Side-chain replacements in a minibinder against a deazaflavin-dependent oxidoreductase

The target, a nitroreductase family deazaflavin-dependent oxidoreductase from an Actinomycetota bacterium: MSVSWLAQFAERECCDVVTIGRKSGKERTTELWFGVVGEEVVFISGTPRCDWRANMLANPAVTVSFGEVSRSGRARLVTEPDERRRIGDVMGAKYDWSGDEDIGLTRDAWVYECPVFAVTFDEV

The starting design, a 64-residue minibinder: PSEEERNRARRREAKEAVEEGADAIVAVVRKHRFTPREMVFEYIDAGGSRELLPDLIEVLRAMQ

Modelled complex:
């Protein structure tokens, strides 16, 4: 049974993601929370004003870095409900923060209701 | 400044405010008229530390 090259990074708090700016065409680096699901890295985009979400939608070419290791890949918006839910389960388990329903804030809204992107990596 | 530059500045402000503390959080929330959900999601989308989320949420609760 082989172990994904991503397994060693799964517990890191953040990775760096390089996207291509939608309007500028320039590379933009953002530090992000992430999850590992199989051979993919996943991201939750919580705000509609999120530049890296807009960049990934416009140009799926990305690079994900874990300090010393980086790999290029392609981002996709996850639209299939069961896949979206499974990613939410992984992200929720990793980032097990508590909200406050009385102020309209739940972790479930973050992990299950926000857009999710999955990055599939180019072969080495 | 472009919309993209304003969005990046807003996320940076949210992350920095949480790192500074309650007064900075209140100022940023009021400046941008963030709901609690918006402030937290700006912070998360900026890669903010999860360790400070309880402190952020406590401030947001107190502002209600």
């Amino acid at each position: 049974m082989s172990v994904s090259w991503l397994a060693q990074f799964a517990e890191r708090e953040c990775c760096d993601v390089v996207t291509i700016g939608r309007k500028s065409g320039k590379e933009r680096t953002t530090e992000l929370w992430f999850g590992v699901v199989g051979e993919e890295v996943v991201f939750i985009s919580g705000t509609p004003r999120c530049d890296w979400r807009a960049n990934m939608l416009a140009n799926p070419a990305v690079t994900v870095s874990f300090g010393e290791v980086s790999r290029s890949g392609r981002a996709r918006l996850v639209t299939e409900p069961d896949e979206r839910r499974r990613i939410g389960d992984v992200m929720g388990a990793k980032y097990d923060w508590s909200g406050d329903e009385d102020i309209g804030l739940t972790r479930d809204a973050w992990v299950y209701e926000c857009p999710v992107f999955a990055v599939t990596f180019d072969e080495v | 400044p472009s919309e993209e530059e304003r969005n990046r500045a807003r996320r940076r402000e949210a992350k920095e405010a949480v790192e500074e503390g309650a007064d900075a959080i209140v100022a940023v929330v009021r400046k941008h008229r963030f709901t609690p959900r918006e402030m937290v999601f700006e912070y998360i989308d900026a890669g903010g530390s999860r360790e400070l989320l309880p402190d952020l949420i406590e401030v947001l609760r107190a502002m209600q």

The site has a polar side and a hydrophobic side. The binder's first helix faces the charged target residues R22, K23, R28, R49 and D51. Its third and fourth helices, joined by a short loop, cover target W33, W97, W110, I103 and L105 and reach the target loop at G46 and T47.

All structures and changes in binding described here are predictions, not measurements. Each variant is made from the working design, the best so far, and compared with it. Replaced residues always belong to the binder, and the residues they touch belong to the target.

Variant 1. The replacement is I44->V, in the third helix, where isoleucine packs against target W33, W97 and W110. With I44->V in place, predicted binding is weaker than for the working design. Valine keeps W33 and W110 but no longer reaches W97. It is just one carbon smaller, which suggests that this aromatic cluster needs to be filled closely.

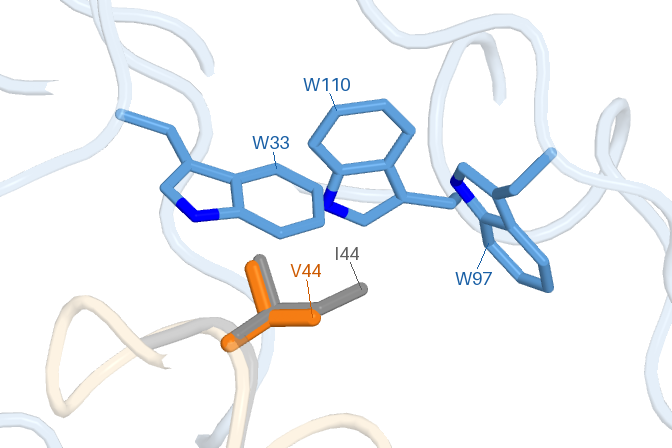
I44->V beside target W33, W97 and W110, with the old side chain gray, the new one orange and target residues blue. Throughout, dashed lines are the polar contacts of just the one model drawn; only those that persist from model to model count as bonds in the text.

Variant 2. R61->L replaces a fourth-helix arginine that forms a salt bridge with target D100. The change is predicted to hurt binding. Leucine packs against D100 and I103, but this apparently does not repay the loss of the charge pair.

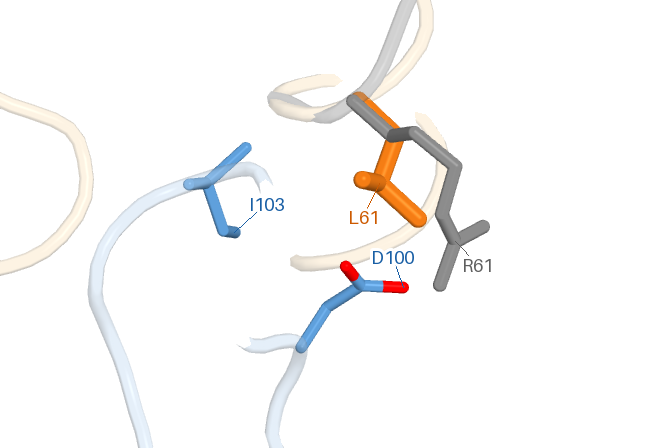
R61->L with target D100 and I103.

Variant 3. G48->S comes with L53->E. The loop glycine hydrogen-bonds through its backbone to target W33, and L53, in the fourth helix, packs on W33 and W97. Our model estimates that the pair greatly diminishes binding, and it finds no reliable placement for the binder. Burying a carboxylate against tryptophans is a plausible cause, though the serine may also contribute.

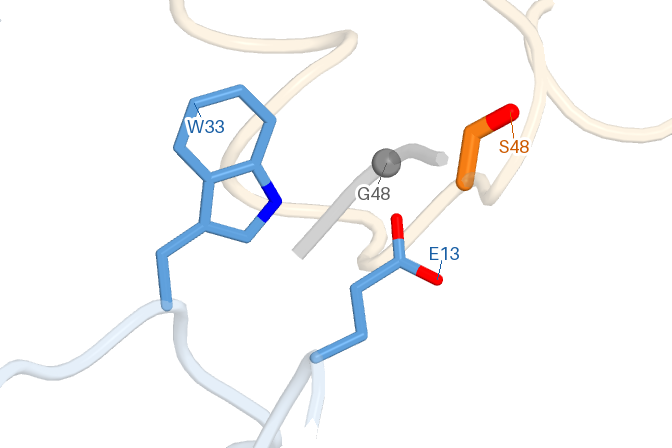
G48->S near target E13 and W33, with the variant overlaid on the earlier design's pose.

Variant 4. G48->M alters the same glycine next to target W33, while L60->T alters a fourth-helix leucine that only grazes I103. With both in place, predicted binding is far weaker, and the binder's position is uncertain. Methionine may disturb the loop, or threonine, a poorer helix former than leucine, may unsettle the helix.

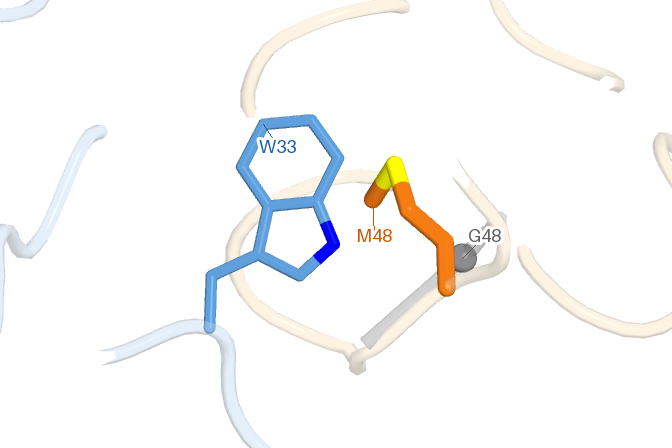
G48->M with target W33.

Variant 5. E42->D and D45->Q both lie in the third helix. E42 packs on and hydrogen-bonds to target T47, and D45 hydrogen-bonds to the backbone of G46 and T47. The double change is predicted to hurt binding. The shorter D42 hardly reaches T47, while Q45 packs on S45 and T47 and keeps the backbone bond to G46 but not to T47. Holding this loop seems to depend on side-chain length and geometry.

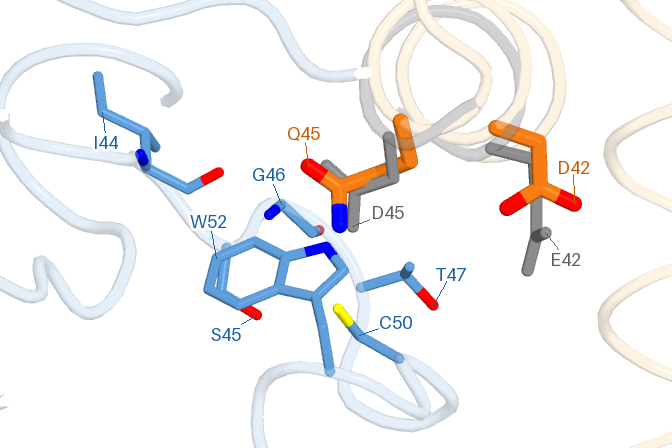
E42->D and D45->Q at target residues I44 to T47, C50 and W52.

Variant 6. G48->I replaces only the glycine whose backbone bonds to target W33. Our model estimates that it diminishes binding. The hydrogen bond disappears, and isoleucine makes little contact with W33 in return. Glycine can adopt backbone angles that are costly for other residues, and the loop may need them to make this bond.

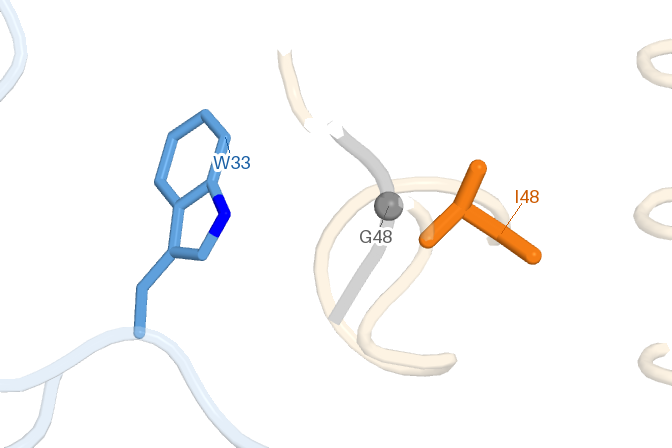
G48->I with target W33.

Variant 7. I44->R and L53->A change two residues that pack on target W33 and W97, with I44 also touching W110. With these in place, binding is predicted to be far weaker, and no dependable arrangement of the complex emerges. Arginine brings a charge into the hydrophobic cluster while alanine removes bulk from it, and either could be responsible.

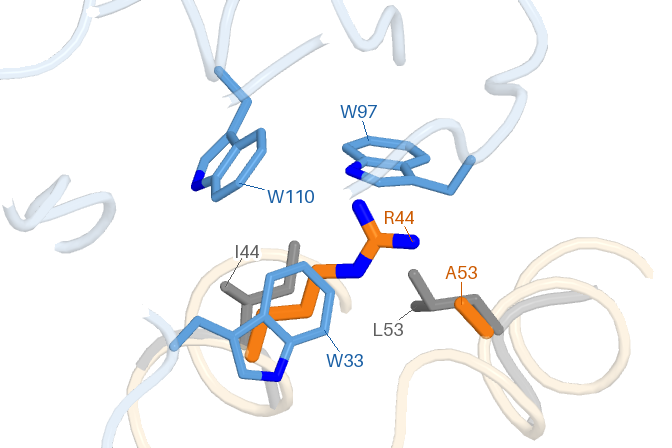
I44->R and L53->A near target W33, W97 and W110, overlaid on the earlier design's pose.

Variant 8. N7->H is paired with A46->N. In the first helix, N7 hydrogen-bonds to target D51 and the backbone of R49, while A46, at the end of the third helix, just brushes E31. The changes are predicted to hurt binding. Histidine keeps both bonds, and N46 stays marginal. Binder R8 loses its salt bridge with D51, but the contacts offer no clear explanation.

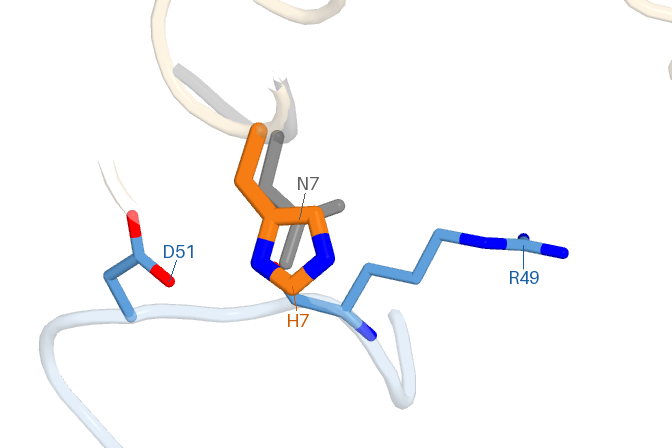
N7->H with target R49 and D51.

Variant 9. I57->M and R61->E are in the fourth helix, where I57 packs on target W97 and L105 and R61 pairs with D100. Our model estimates sharply diminished binding and cannot place the binder with confidence. Glutamate would turn attraction to D100 into repulsion, in keeping with variant 2, although the effect of methionine cannot be separated out.

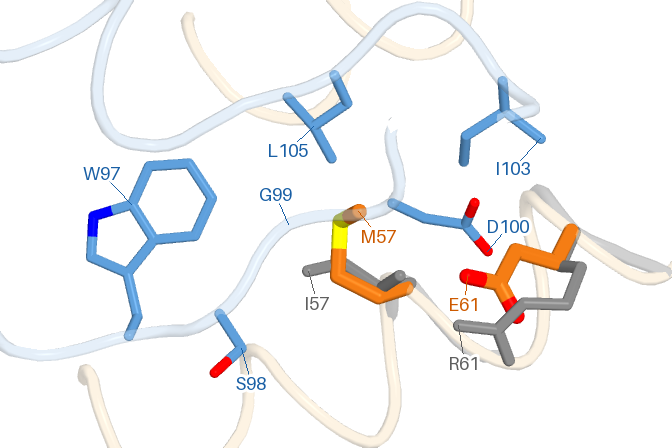
I57->M and R61->E near target W97, D100, I103 and L105, overlaid on the earlier design's pose.

Variant 10. R50->M and E51->K sit at the start of the fourth helix. R50 packs on target W33 and Y95 and hydrogen-bonds to E13 and the backbone of K94, while E51 has no lasting contact. With both in place, predicted binding is stronger, and this becomes the working design. M50 gives up the K94 bond, keeps the other contacts and adds packing on D96 and W97. Binder S49 also gains a hydrogen bond to E13. A flexible, nonpolar side chain probably suits this aromatic surface, but K51 could help through charge even without touching the target.

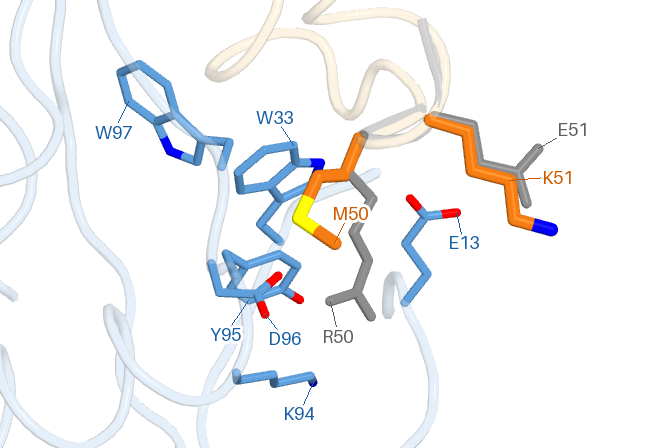
R50->M and E51->K with target E13, W33 and K94 to W97.

Variant 11. E4->S accompanies F41->L. In the first helix, E4 now pairs with target R28 while lying near the like-charged D51, and in the third, F41 packs on G46, W110 and C114. The changes are predicted to hurt binding. Serine loses the salt bridge, and leucine touches G46, T47 and L105 but leaves W110 and C114. The ring's reach may matter, as may the lost charge pair.

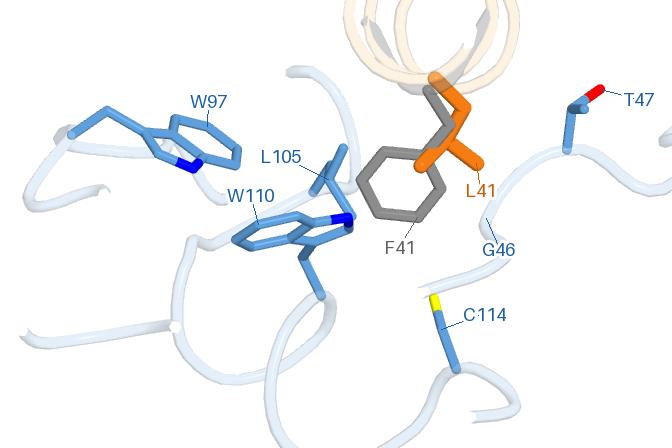
F41->L with target G46, T47, W97, L105, W110 and C114.

Variant 12. G48->E and R61->I replace the glycine bonded to target W33 and the arginine that pairs with D100 and now also packs on I103. Our model estimates that binding falls steeply, with no trustworthy binding geometry. Each position has already fared worse when changed alone, so the two costs may combine here.

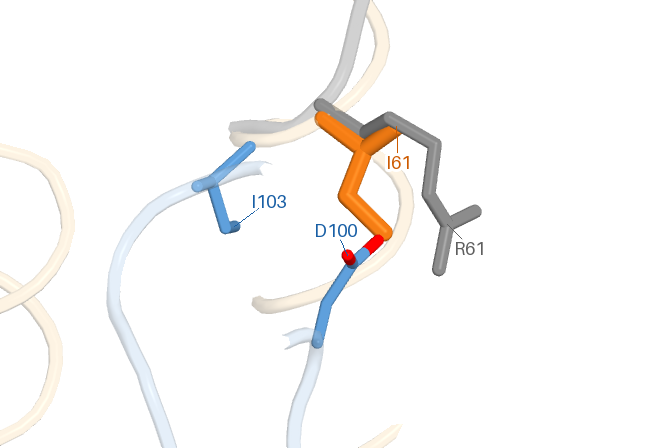
R61->I near target D100 and I103, overlaid on the earlier design's pose.

Variant 13. S49->T changes a loop residue hydrogen-bonded to target E13, and L53->V changes the leucine against W33 and W97. With these in place, predicted binding is weaker. Threonine preserves the hydrogen bond, whereas valine keeps W97 and loses W33. Reduced packing is the likelier cause, although salt bridges along the binder's first helix also shift.

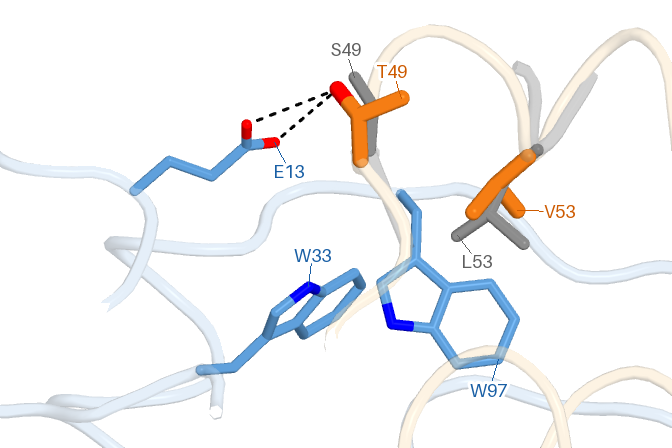
S49->T and L53->V with target E13, W33 and W97.

Variant 14. N7->A comes with L60->K. N7 packs on target R49 and bonds to its backbone, and L60 lightly touches I103. The changes are predicted to hurt binding badly, leaving the binder's placement unresolved. Alanine cannot make the side-chain hydrogen bond, and lysine puts a charge where leucine may support the binder's own fold.

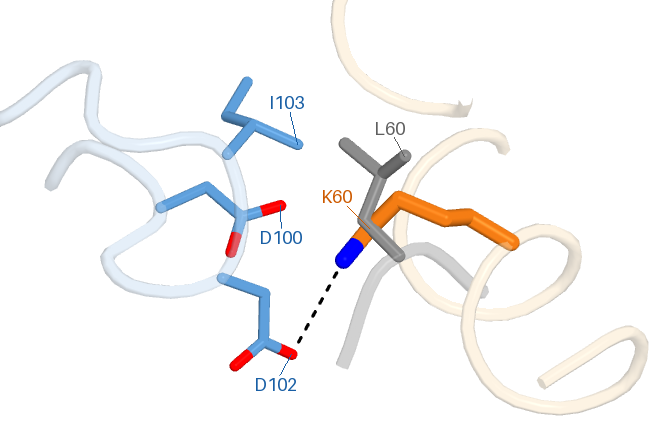
L60->K with target D100, D102 and I103.

Variant 15. V40->I enlarges a third-helix residue that packs on target W97 and L105, and L60->R replaces the leucine at the edge of I103. Our model estimates greatly diminished binding and gives no credible pose. Isoleucine may crowd the interface. However, all the variants that make position 60 polar or charged fare this way, hinting at a structural role for L60, though none changes it alone.

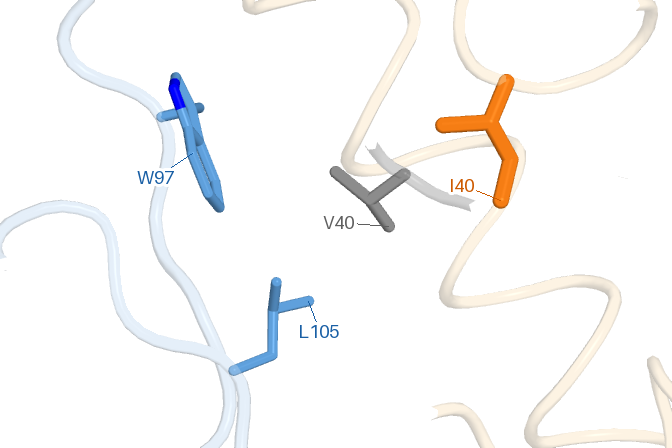
V40->I near target W97 and L105, overlaid on the earlier design's pose.

Variant 16. E3->R reverses the charge of a first-helix residue that forms a salt bridge with target R22. With E3->R in place, predicted binding is about the same, and the working design stays as it is. R3 now sits near the like-charged R22, and binder E4 loses its pairing with R28. Charge pairs at this end of the helix may count for little because water screens them.

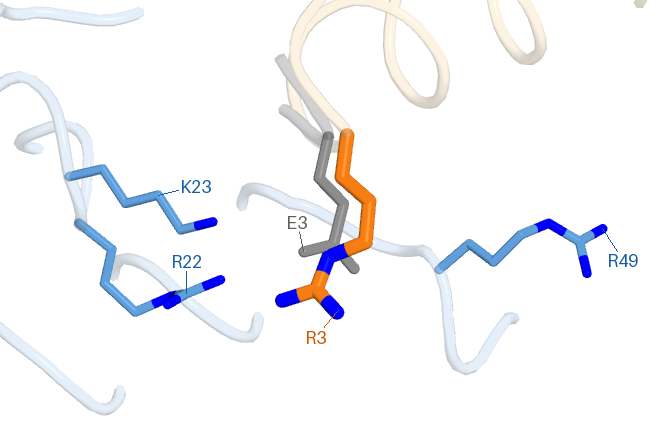
E3->R with target R22, K23 and R49.

Variant 17. R37->M and D45->N are both in the third helix. R37 only skims target G104, L105, A109 and E113, while D45 packs on S45 and T47 and bonds to the backbone of G46 and T47. The changes are predicted to hurt binding severely. M37 packs on L105, but N45 loses the hydrogen bonds and is left with glancing contacts. A carboxylate is probably a better acceptor for these backbone NH groups than an amide, which also fits variant 5, though neither variant isolates position 45.

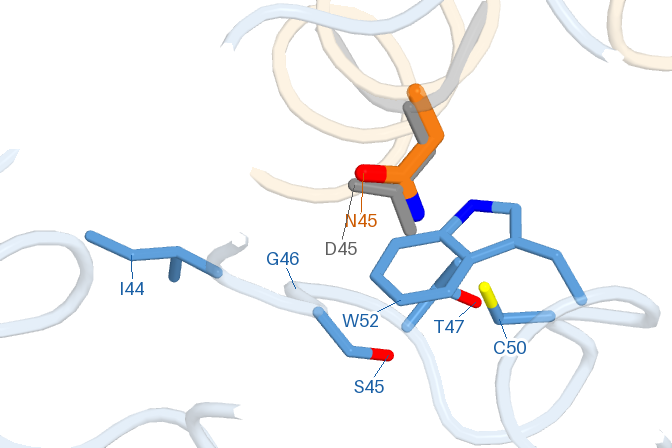
D45->N with target I44 to T47, C50 and W52.

Variant 18. R10->D replaces a first-helix arginine that packs against target R49, bringing positive charges together. Our model estimates that it boosts binding, and it is carried into the working design. D10 scarcely touches R49, so relief of repulsion is a likelier reason than a new direct bond. Elsewhere, binder E42 gains packing on R49 and binder G47 makes a backbone hydrogen bond with target E31, while N7 loses its bond to R49.

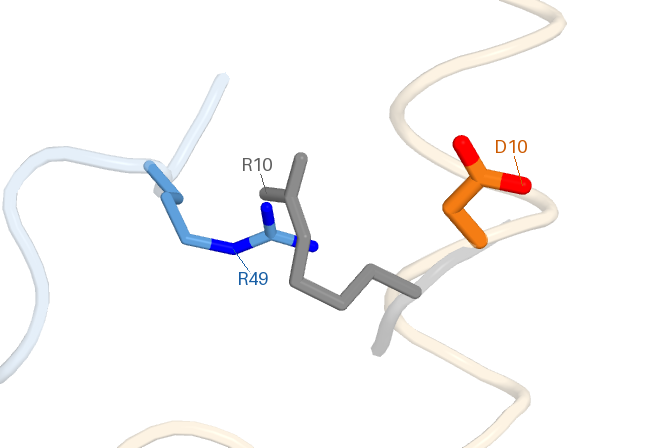
R10->D with target R49.

Variant 19. R11->E is combined with R37->Q. In the first helix, R11 packs along target R49, C50 and D51, bonds to the backbone of R49 and forms a salt bridge with D51. R37 has only glancing contacts around L105. With both in place, predicted binding is stronger, and both are kept. E11 packs on C50 and bonds to the backbone of D51, while Q37 packs on L105 and bonds to the backbone of T106. These bonds, and less positive charge near R49, may outweigh the lost salt bridge, but neither replacement can be credited alone.

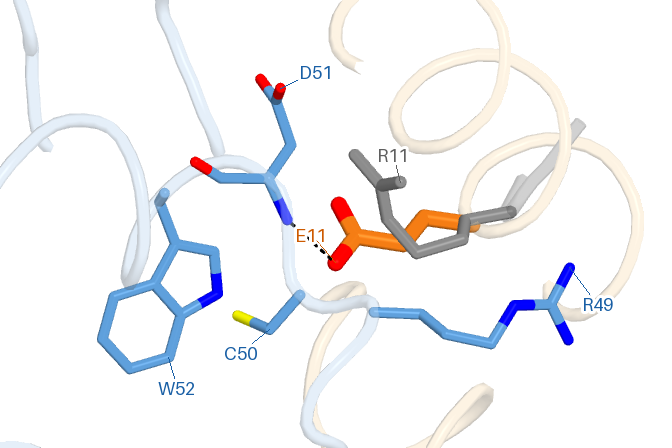
R11->E with target R49, C50, D51 and W52.

The best design overall is variant 19, which carries R10->D, R11->E, R37->Q, R50->M and E51->K. Its interface is modelled with confidence, and it is predicted to bind far better than the starting design.

Its sequence is: PSEEERNRADEREAKEAVEEGADAIVAVVRKHRFTPQEMVFEYIDAGGSMKLLPDLIEVLRAMQ

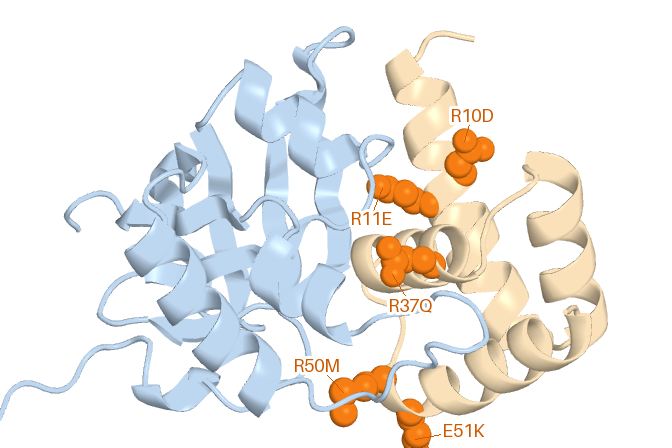
The final complex, with the target pale blue, the binder pale orange and side chains that differ from the start shown as orange spheres.

On the hydrophobic side, the predictions favor close, nonpolar packing against target W33, W97, W110 and L105. Binder V40, F41, I44, M50, L53 and I57 provide it. The clearest evidence is at position 44, where even valine falls short, while paired replacements argue against shrinking F41 or L53 or putting charge at 44 or 53. At the edge of this patch, position 61 favors arginine facing target D100, and Q37 offers a hydrogen bond to the backbone of T106.

In the middle of the site, the predictions favor keeping binder G48 for its backbone bond to target W33, and E42 and D45 for their hold on the G46 and T47 loop. Even similar side chains appear to be poor substitutes for these acids. Binder L60 is also best left nonpolar despite its slight contact, although that evidence is indirect.

On the polar side, the predictions favor acidic residues around target R49, which forms salt bridges with binder D10 and E42 in the final model, with N7 and E11 bonding to the nearby target backbone. Positive charge at position 10 is best avoided, whereas the charge at position 3 appears to matter little.